User: The target is the co-chaperonin GroES from Clostridiales Family XVII Incertae Sedis, and the binder is a 90-residue minibinder.

Target: MELRPLSDHVIIKPIVEEKTVAGIVLPDTAHDQLGRGEVVAVGSGRLLENGTRAQLEVHVGEVVLYAADAGMKVRLENQDYLLLRESDIMAVMAPAKVPA

Starting design: GLSKKERARAERIQSILDLALALILEEMPGDDKGAFRALISVARHLGATKKDVAAAFEKFAAAGSPSAKRMLRRLRRQPTDNPAAIDPNQ

Folding the sequences together gives this model.
């Protein structure tokens, strides 16, 4: 089954791992507010008044930081995804890693 | 000074910036420019100040991150306190 986001929506696969620690102790509550995830689908862009679409700044495969308290949880085929608006994405970091 | 709400907001901003920097450094090793740009983007989203961003870099530099030390120097070269006006390519 495949979800296709519309307009300025984006589907994220959360990267649920850990606790990374760069020698810094971080409060658990920060993880409730910020997430890391891979973009798995993007919408066609918000339809503008002139009939064109505003291109999204994120692309499938990119790894992003997003507002973890935003959006809607979507569960498909026993996996969790998030449906977000582009504005819920705070930063783009890197393309998704390719498995060896 | 600060009200209970203002202190809670400041602590939330700092907590988010600290976690963001940890994740950015994990995802972008060896890419100081990209890491700097990514943290500034988070700061813009939060309405954080240059002082807030500096505090995150200082914390990680004190913990031994050479990248954070270099990014702190880059931040201090910016002429403005507004993260939206920071040029991440400088």
């Amino acid at each position: 089954m495949e979800l296709r986001p519309l307009s300025d929506h984006v589907i994220i696969k959360p990267i649920v791992e850990e606790k990374t620690v760069a020698g810094i102790v971080l409060p658990d509550t920060a993880h409730d507010q910020l997430g890391r995830g891979e973009v798995v689908a993007v919408g066609s862009g918000r339809l503008l008044e002139n009939g064109t679409r505003a291109q999204l700044e994120v692309h499938v495969g990119e790894v992003v930081l997003y507002a973890a308290d935003a959006g809607m949880k979507v569960r498909l085929e026993n996996q969790d995804y998030l449906l977000l608006r582009e504005s819920d994405i705070m930063a783009v970091m890197a393309p998704a890693k390719v498995p060896a | 000074g600060l009200s209970k709400k203002e202190r809670a907001r400041a602590e939330r901003i700092q907590s988010i910036l600290d976690l963001a920097l940890a994740l950015i450094l994990e995802e972008m090793p060896g890419d100081d420019k990209g890491a700097f740009r990514a943290l500034i983007s988070v700061a813009r989203h939060l309405g954080a100040t240059k002082k807030d961003v500096a505090a995150a870099f200082e914390k990680f530099a004190a913990a031994g991150s050479p990248s954070a030390k270099r990014m702190l120097r880059r931040l201090r070269r910016q002429p403005t306190d507004n993260p939206a006006a920071i040029d991440p390519n400088q």

How does it sit?

Reply: All structures and outcomes here are computed, and none is measured. Along binder helix 1, I16 and L19 lie against target L34 and its surroundings, L23 and I24 meet target L65, and E26 and E27 form salt bridges with target R36. Helix 2 rests on the strand carrying target M90, while helix 3 covers the target's loop residue I24. This design is the reference until a variant beats it.

User: Is L19Y/S41Y predicted to improve on it?

Reply: No, it is a step backward. On helix 1, Y19 keeps leucine's neighbors, target L26, A30, H31 and L34. On helix 2, Y41 loses serine's hydrogen bond to the target M90 backbone and its contact with A91. The ring may be too bulky there.

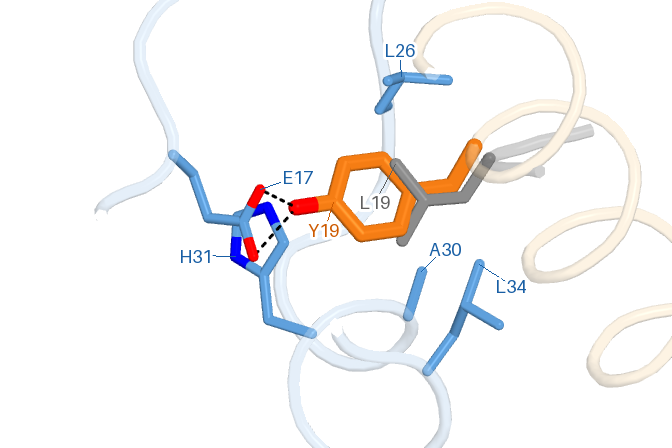
Binder L19Y by target L26, A30, H31 and L34, with the old side chain gray, the new one orange and target residues blue. These views use one predicted model apiece and draw its polar contacts as dashes; the text follows the consensus of the predictions, so the two can differ.

User: How does E26R/K59Q bind compared with the reference?

Reply: It is predicted to bind more weakly. R26 pairs with target E17 and touches V21, but puts a positive charge beside R36, the glutamate's former partner. Q59 on helix 3 only grazes target I24. Repulsion plausibly contributes.

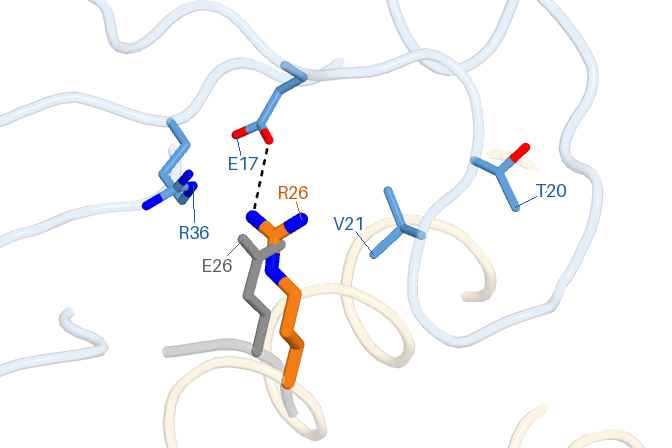
Binder E26R with target E17, V21 and R36.

User: Is M28I/S41I worse at binding?

Reply: Yes, far worse in the prediction. Binder loop residue 28 shifts from target M93 to A94, and binder K59 leaves target I24. Like tyrosine, I41 loses the hydrogen bond to target M90, suggesting that a small polar residue suits this spot.

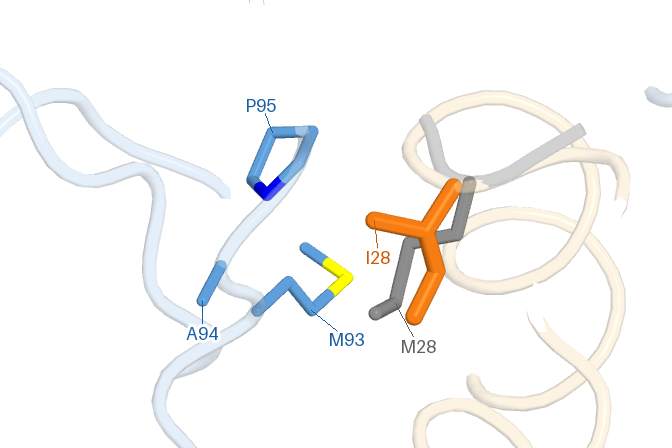
Binder M28I near target M93 and A94.

User: Would you expect A22V/E26D to loosen the hold?

Reply: No, the predicted hold tightens, and this becomes the reference. On helix 1, A22 only brushes target L26, whereas the larger V22 settles against V21. D26 keeps the R36 salt bridge and adds contact with target K19. Either swap could be responsible.

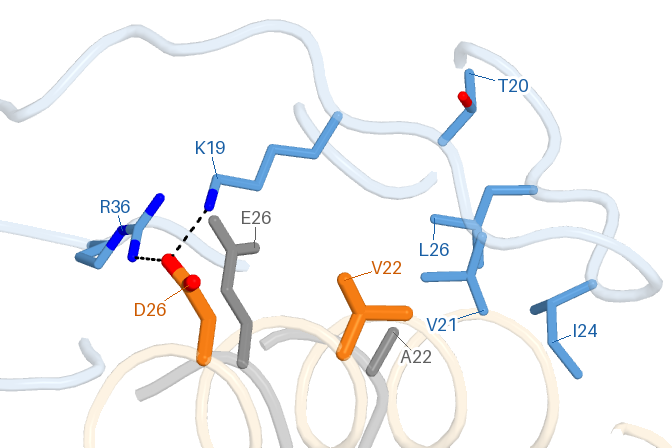
Binder A22V and E26D with target K19, V21, L26 and R36.

User: Is A20I/E27F an improvement?

Reply: No, it is predicted to be a large step backward, and the variant cannot be placed reliably. In the reference, A20 on helix 1 skims target L34 and L65, while E27 pairs with R36 and touches V63 and M93. Crowding or the missing charge could be the cause.

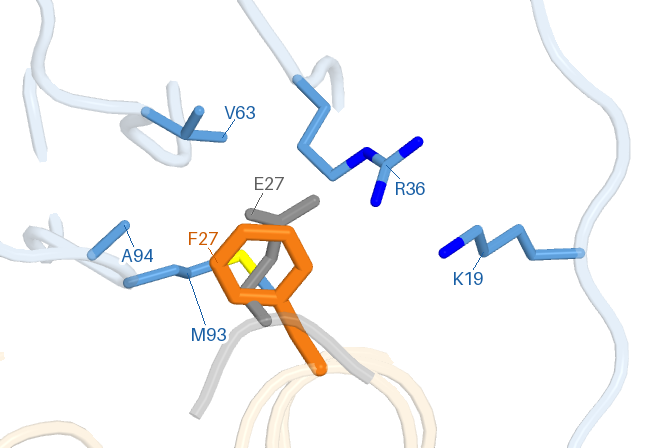
Binder E27F with target R36, V63 and M93.

User: Describe how S15N/E27K compares with the reference.

Reply: Predicted binding is much weaker. N15 on helix 1 touches target P27 just as serine does. K27 keeps target M93 but loses V63 and the R36 salt bridge, making the charge reversal the likelier cause.

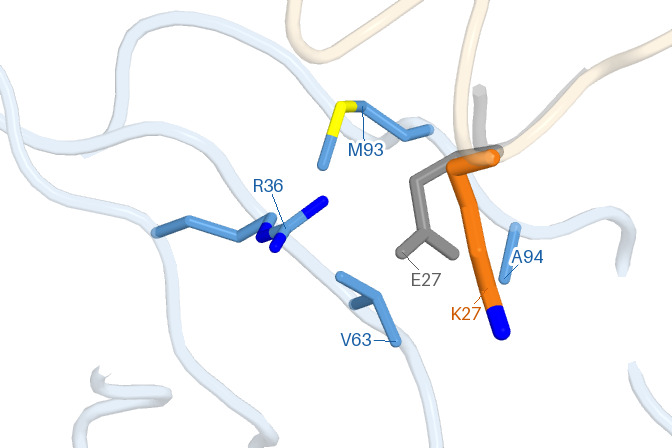
Binder E27K with target R36, V63 and M93.

User: Is E27Y/A38H worse?

Reply: Yes, far worse by prediction, with no dependable binding pose. Tyrosine removes the charge facing target R36, and histidine adds bulk on helix 2 where alanine just reaches target A91. Their effects cannot be separated.

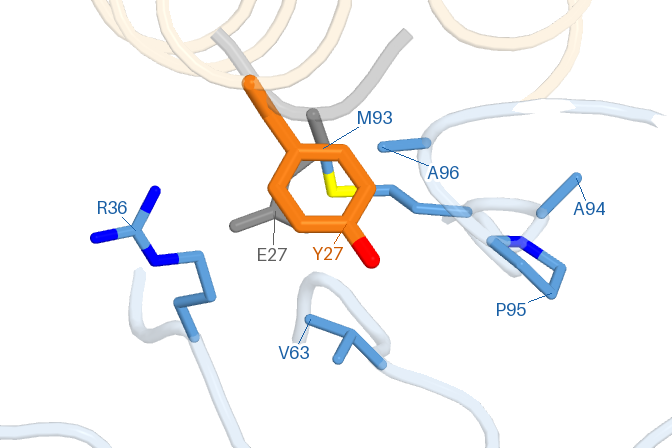
Binder E27Y near target R36, V63 and M93.

User: Would D26E/E27F loosen the hold?

Reply: Yes, the modelled hold loosens greatly. E26 still touches target K19, but neither position now forms a salt bridge with R36, and F27 loses V63 and M93. Binder H45 gains a hydrogen bond to the target S87 backbone. Since E26 pairs with R36 in the starting design, phenylalanine is the stronger suspect.

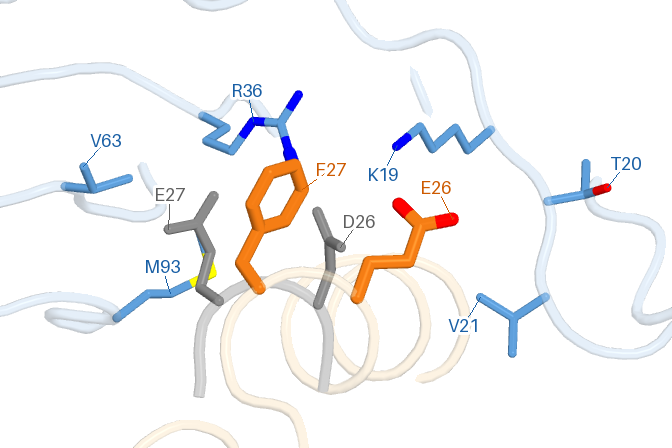
Binder D26E and E27F with target K19, R36, V63 and M93.

User: Does L19K/E27R improve on the reference?

Reply: No, the prediction is a major setback. Binder K19 keeps leucine's neighbors and adds hydrogen bonds to the backbone of target A30, H31 and L34. R27 touches target V63, M93 and P95 but has no salt bridge, and binder K59 loses target I24. The new bonds apparently cannot make up for the losses.

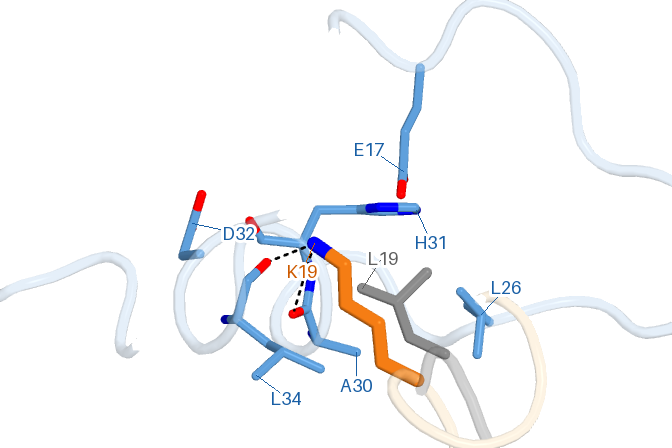
Binder L19K with target L26, A30, H31 and L34.

User: How does S15N/D26L compare?

Reply: It is expected to bind more weakly. N15 again keeps target P27. Binder L26 lies against target E18, K19 and V21 but gives up the R36 salt bridge, so nonpolar contact seems a poor substitute for the charge pair.

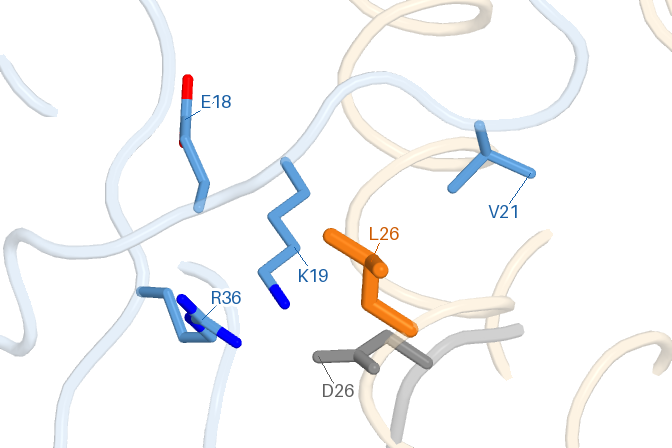
Binder D26L with target E18, K19, V21 and R36.

User: Is L19Y/K59L worse than the reference?

Reply: Yes, it is predicted to be worse. Y19 retains target L26, A30, H31 and L34, and L59 meets target I24 as lysine does. These unchanged contacts leave the drop unexplained.

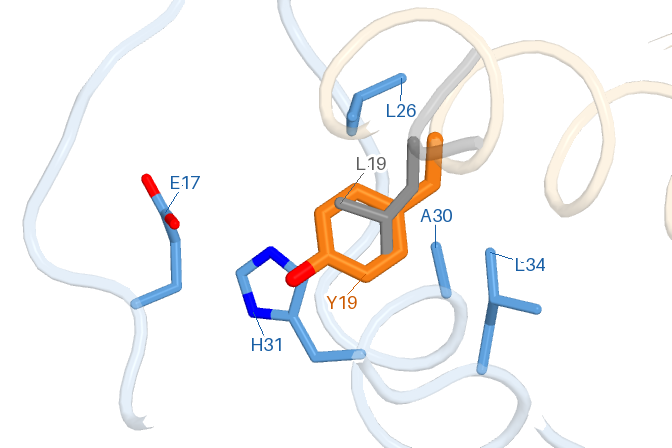
Binder L19Y among target L26, A30, H31 and L34.

User: Would you expect S15V/E27D to loosen the hold?

Reply: No, the predicted hold is about the same, so the reference stays. V15 adds target A30 to its P27 contact. The shorter D27 loses target V63 but keeps M93 and the R36 salt bridge. This suggests charge matters more than length at 27, though the two swaps could offset each other.

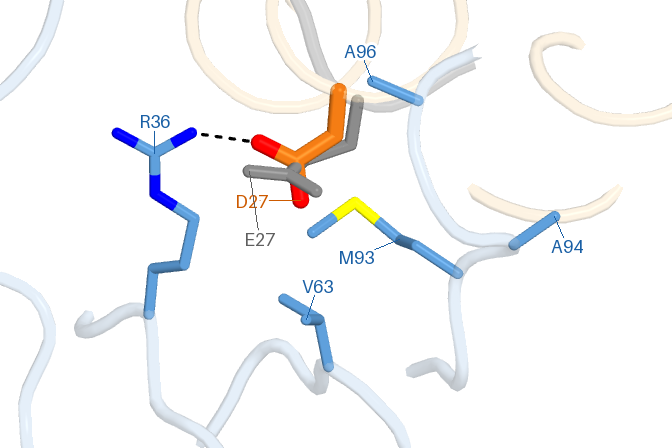
Binder E27D with target R36, V63 and M93.

User: Is P29V/F60M an improvement?

Reply: No, it is a predicted step backward. Binder loop position 29 has no lasting target contact with either residue. M60 on helix 3 still meets target I24, but binder K59 and A63 lose it, while V22 picks it up. The aromatic ring may help seat that target loop, or proline may brace the binder.

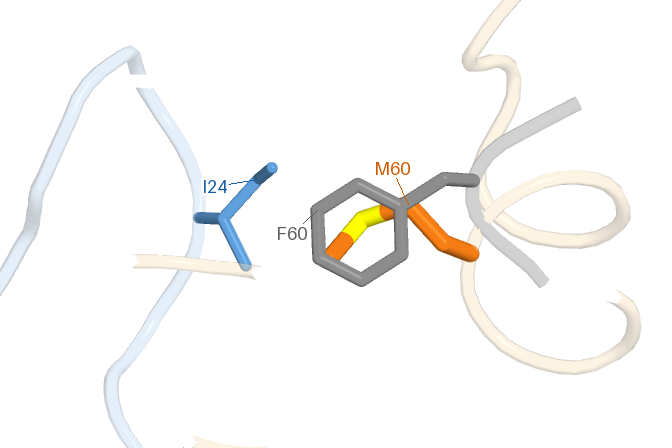
Binder F60M beside target I24.

User: Describe how I16L/L23Y binds compared with the reference.

Reply: It is predicted to bind more tightly and becomes the reference, retaining A22V/E26D. On helix 1, L16 keeps target Q33 and trades L34 for A30. Y23 keeps target R36 and L65 and extends to L34, G35 and M93, while binder V22 gains target K19. The broad ring plausibly covers these strands better, though L16 may share the credit.

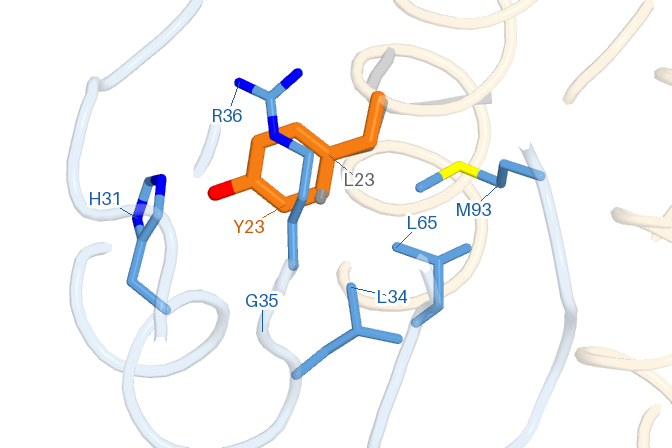
Binder L23Y with target L34, G35, R36, L65 and M93.

User: Is V22E/Y23F worse?

Reply: Yes, the prediction is far worse. E22 leaves target K19 and V21 for T20. F23, lacking the hydroxyl, loses target M93 but keeps tyrosine's other neighbors, and binder K59 loses target I24. Both the lost nonpolar contact at 22 and the shorter reach at 23 may matter.

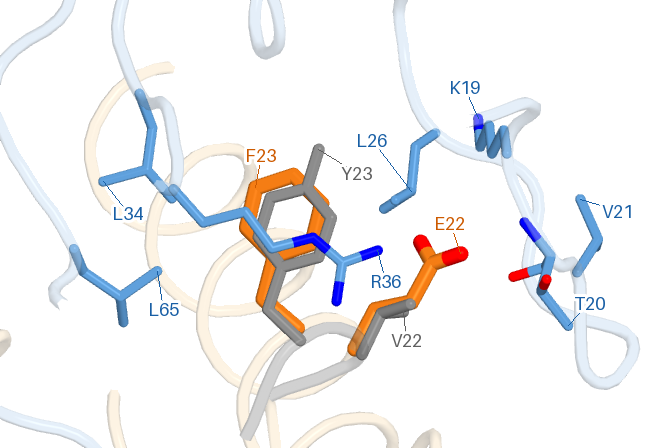
Binder V22E and Y23F with target K19, T20, V21, L34, R36 and L65.

User: Would I24D/D26A loosen the hold?

Reply: Yes, it is predicted to loosen sharply, and no trustworthy pose emerges. Aspartate puts a charge where binder I24 meets the nonpolar target L65 and M93, while alanine removes an acid that pairs with R36. Either could be costly.

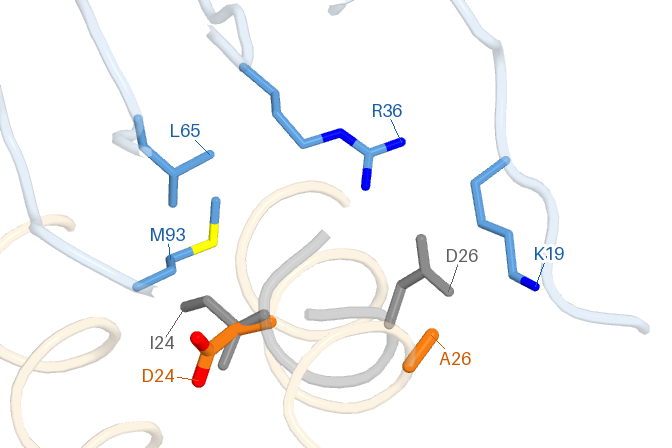
Binder I24D and D26A, overlaid on the earlier design's pose, with target K19, R36, L65 and M93.

User: Which design is best overall?

Reply: The one carrying I16L/A22V/L23Y/E26D. It is predicted to bind far better than the start, and its interface is modelled with confidence.

Final design: GLSKKERARAERIQSLLDLALVYILDEMPGDDKGAFRALISVARHLGATKKDVAAAFEKFAAAGSPSAKRMLRRLRRQPTDNPAAIDPNQ

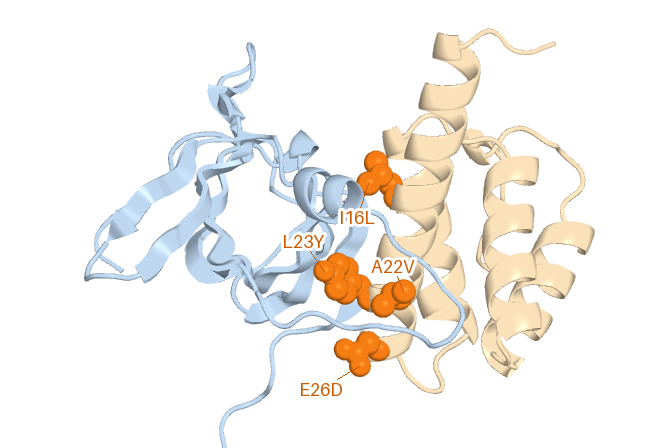
The final complex, with the target pale blue, the binder pale orange and side chains that differ from the start as orange spheres.

User: What does this target want from a binder?

Reply: The predictions favor acids at binder positions 26 and 27, facing target R36. The best design uses aspartate and glutamate respectively, and aspartate also appears tolerable at 27. Every variant that replaces either acid with a neutral or positive residue fares worse.

Beside these charges, they favor broad, mostly nonpolar coverage from helix 1: L16 and L19 around target A30, V22 against target V21, Y23 across the strands bearing L34, L65 and M93, and binder I24 against those last two. Binder M28 adds contact with M93, a small S41 hydrogen-bonds to the target M90 backbone, and K59, F60 and A63 cover target I24.

Because all swaps come in pairs, individual preferences remain inferences. The predictions argue most consistently against aromatic or positive residues at 27, and more tentatively against bulk at 41, tyrosine at 19, and acids at 22 or 24.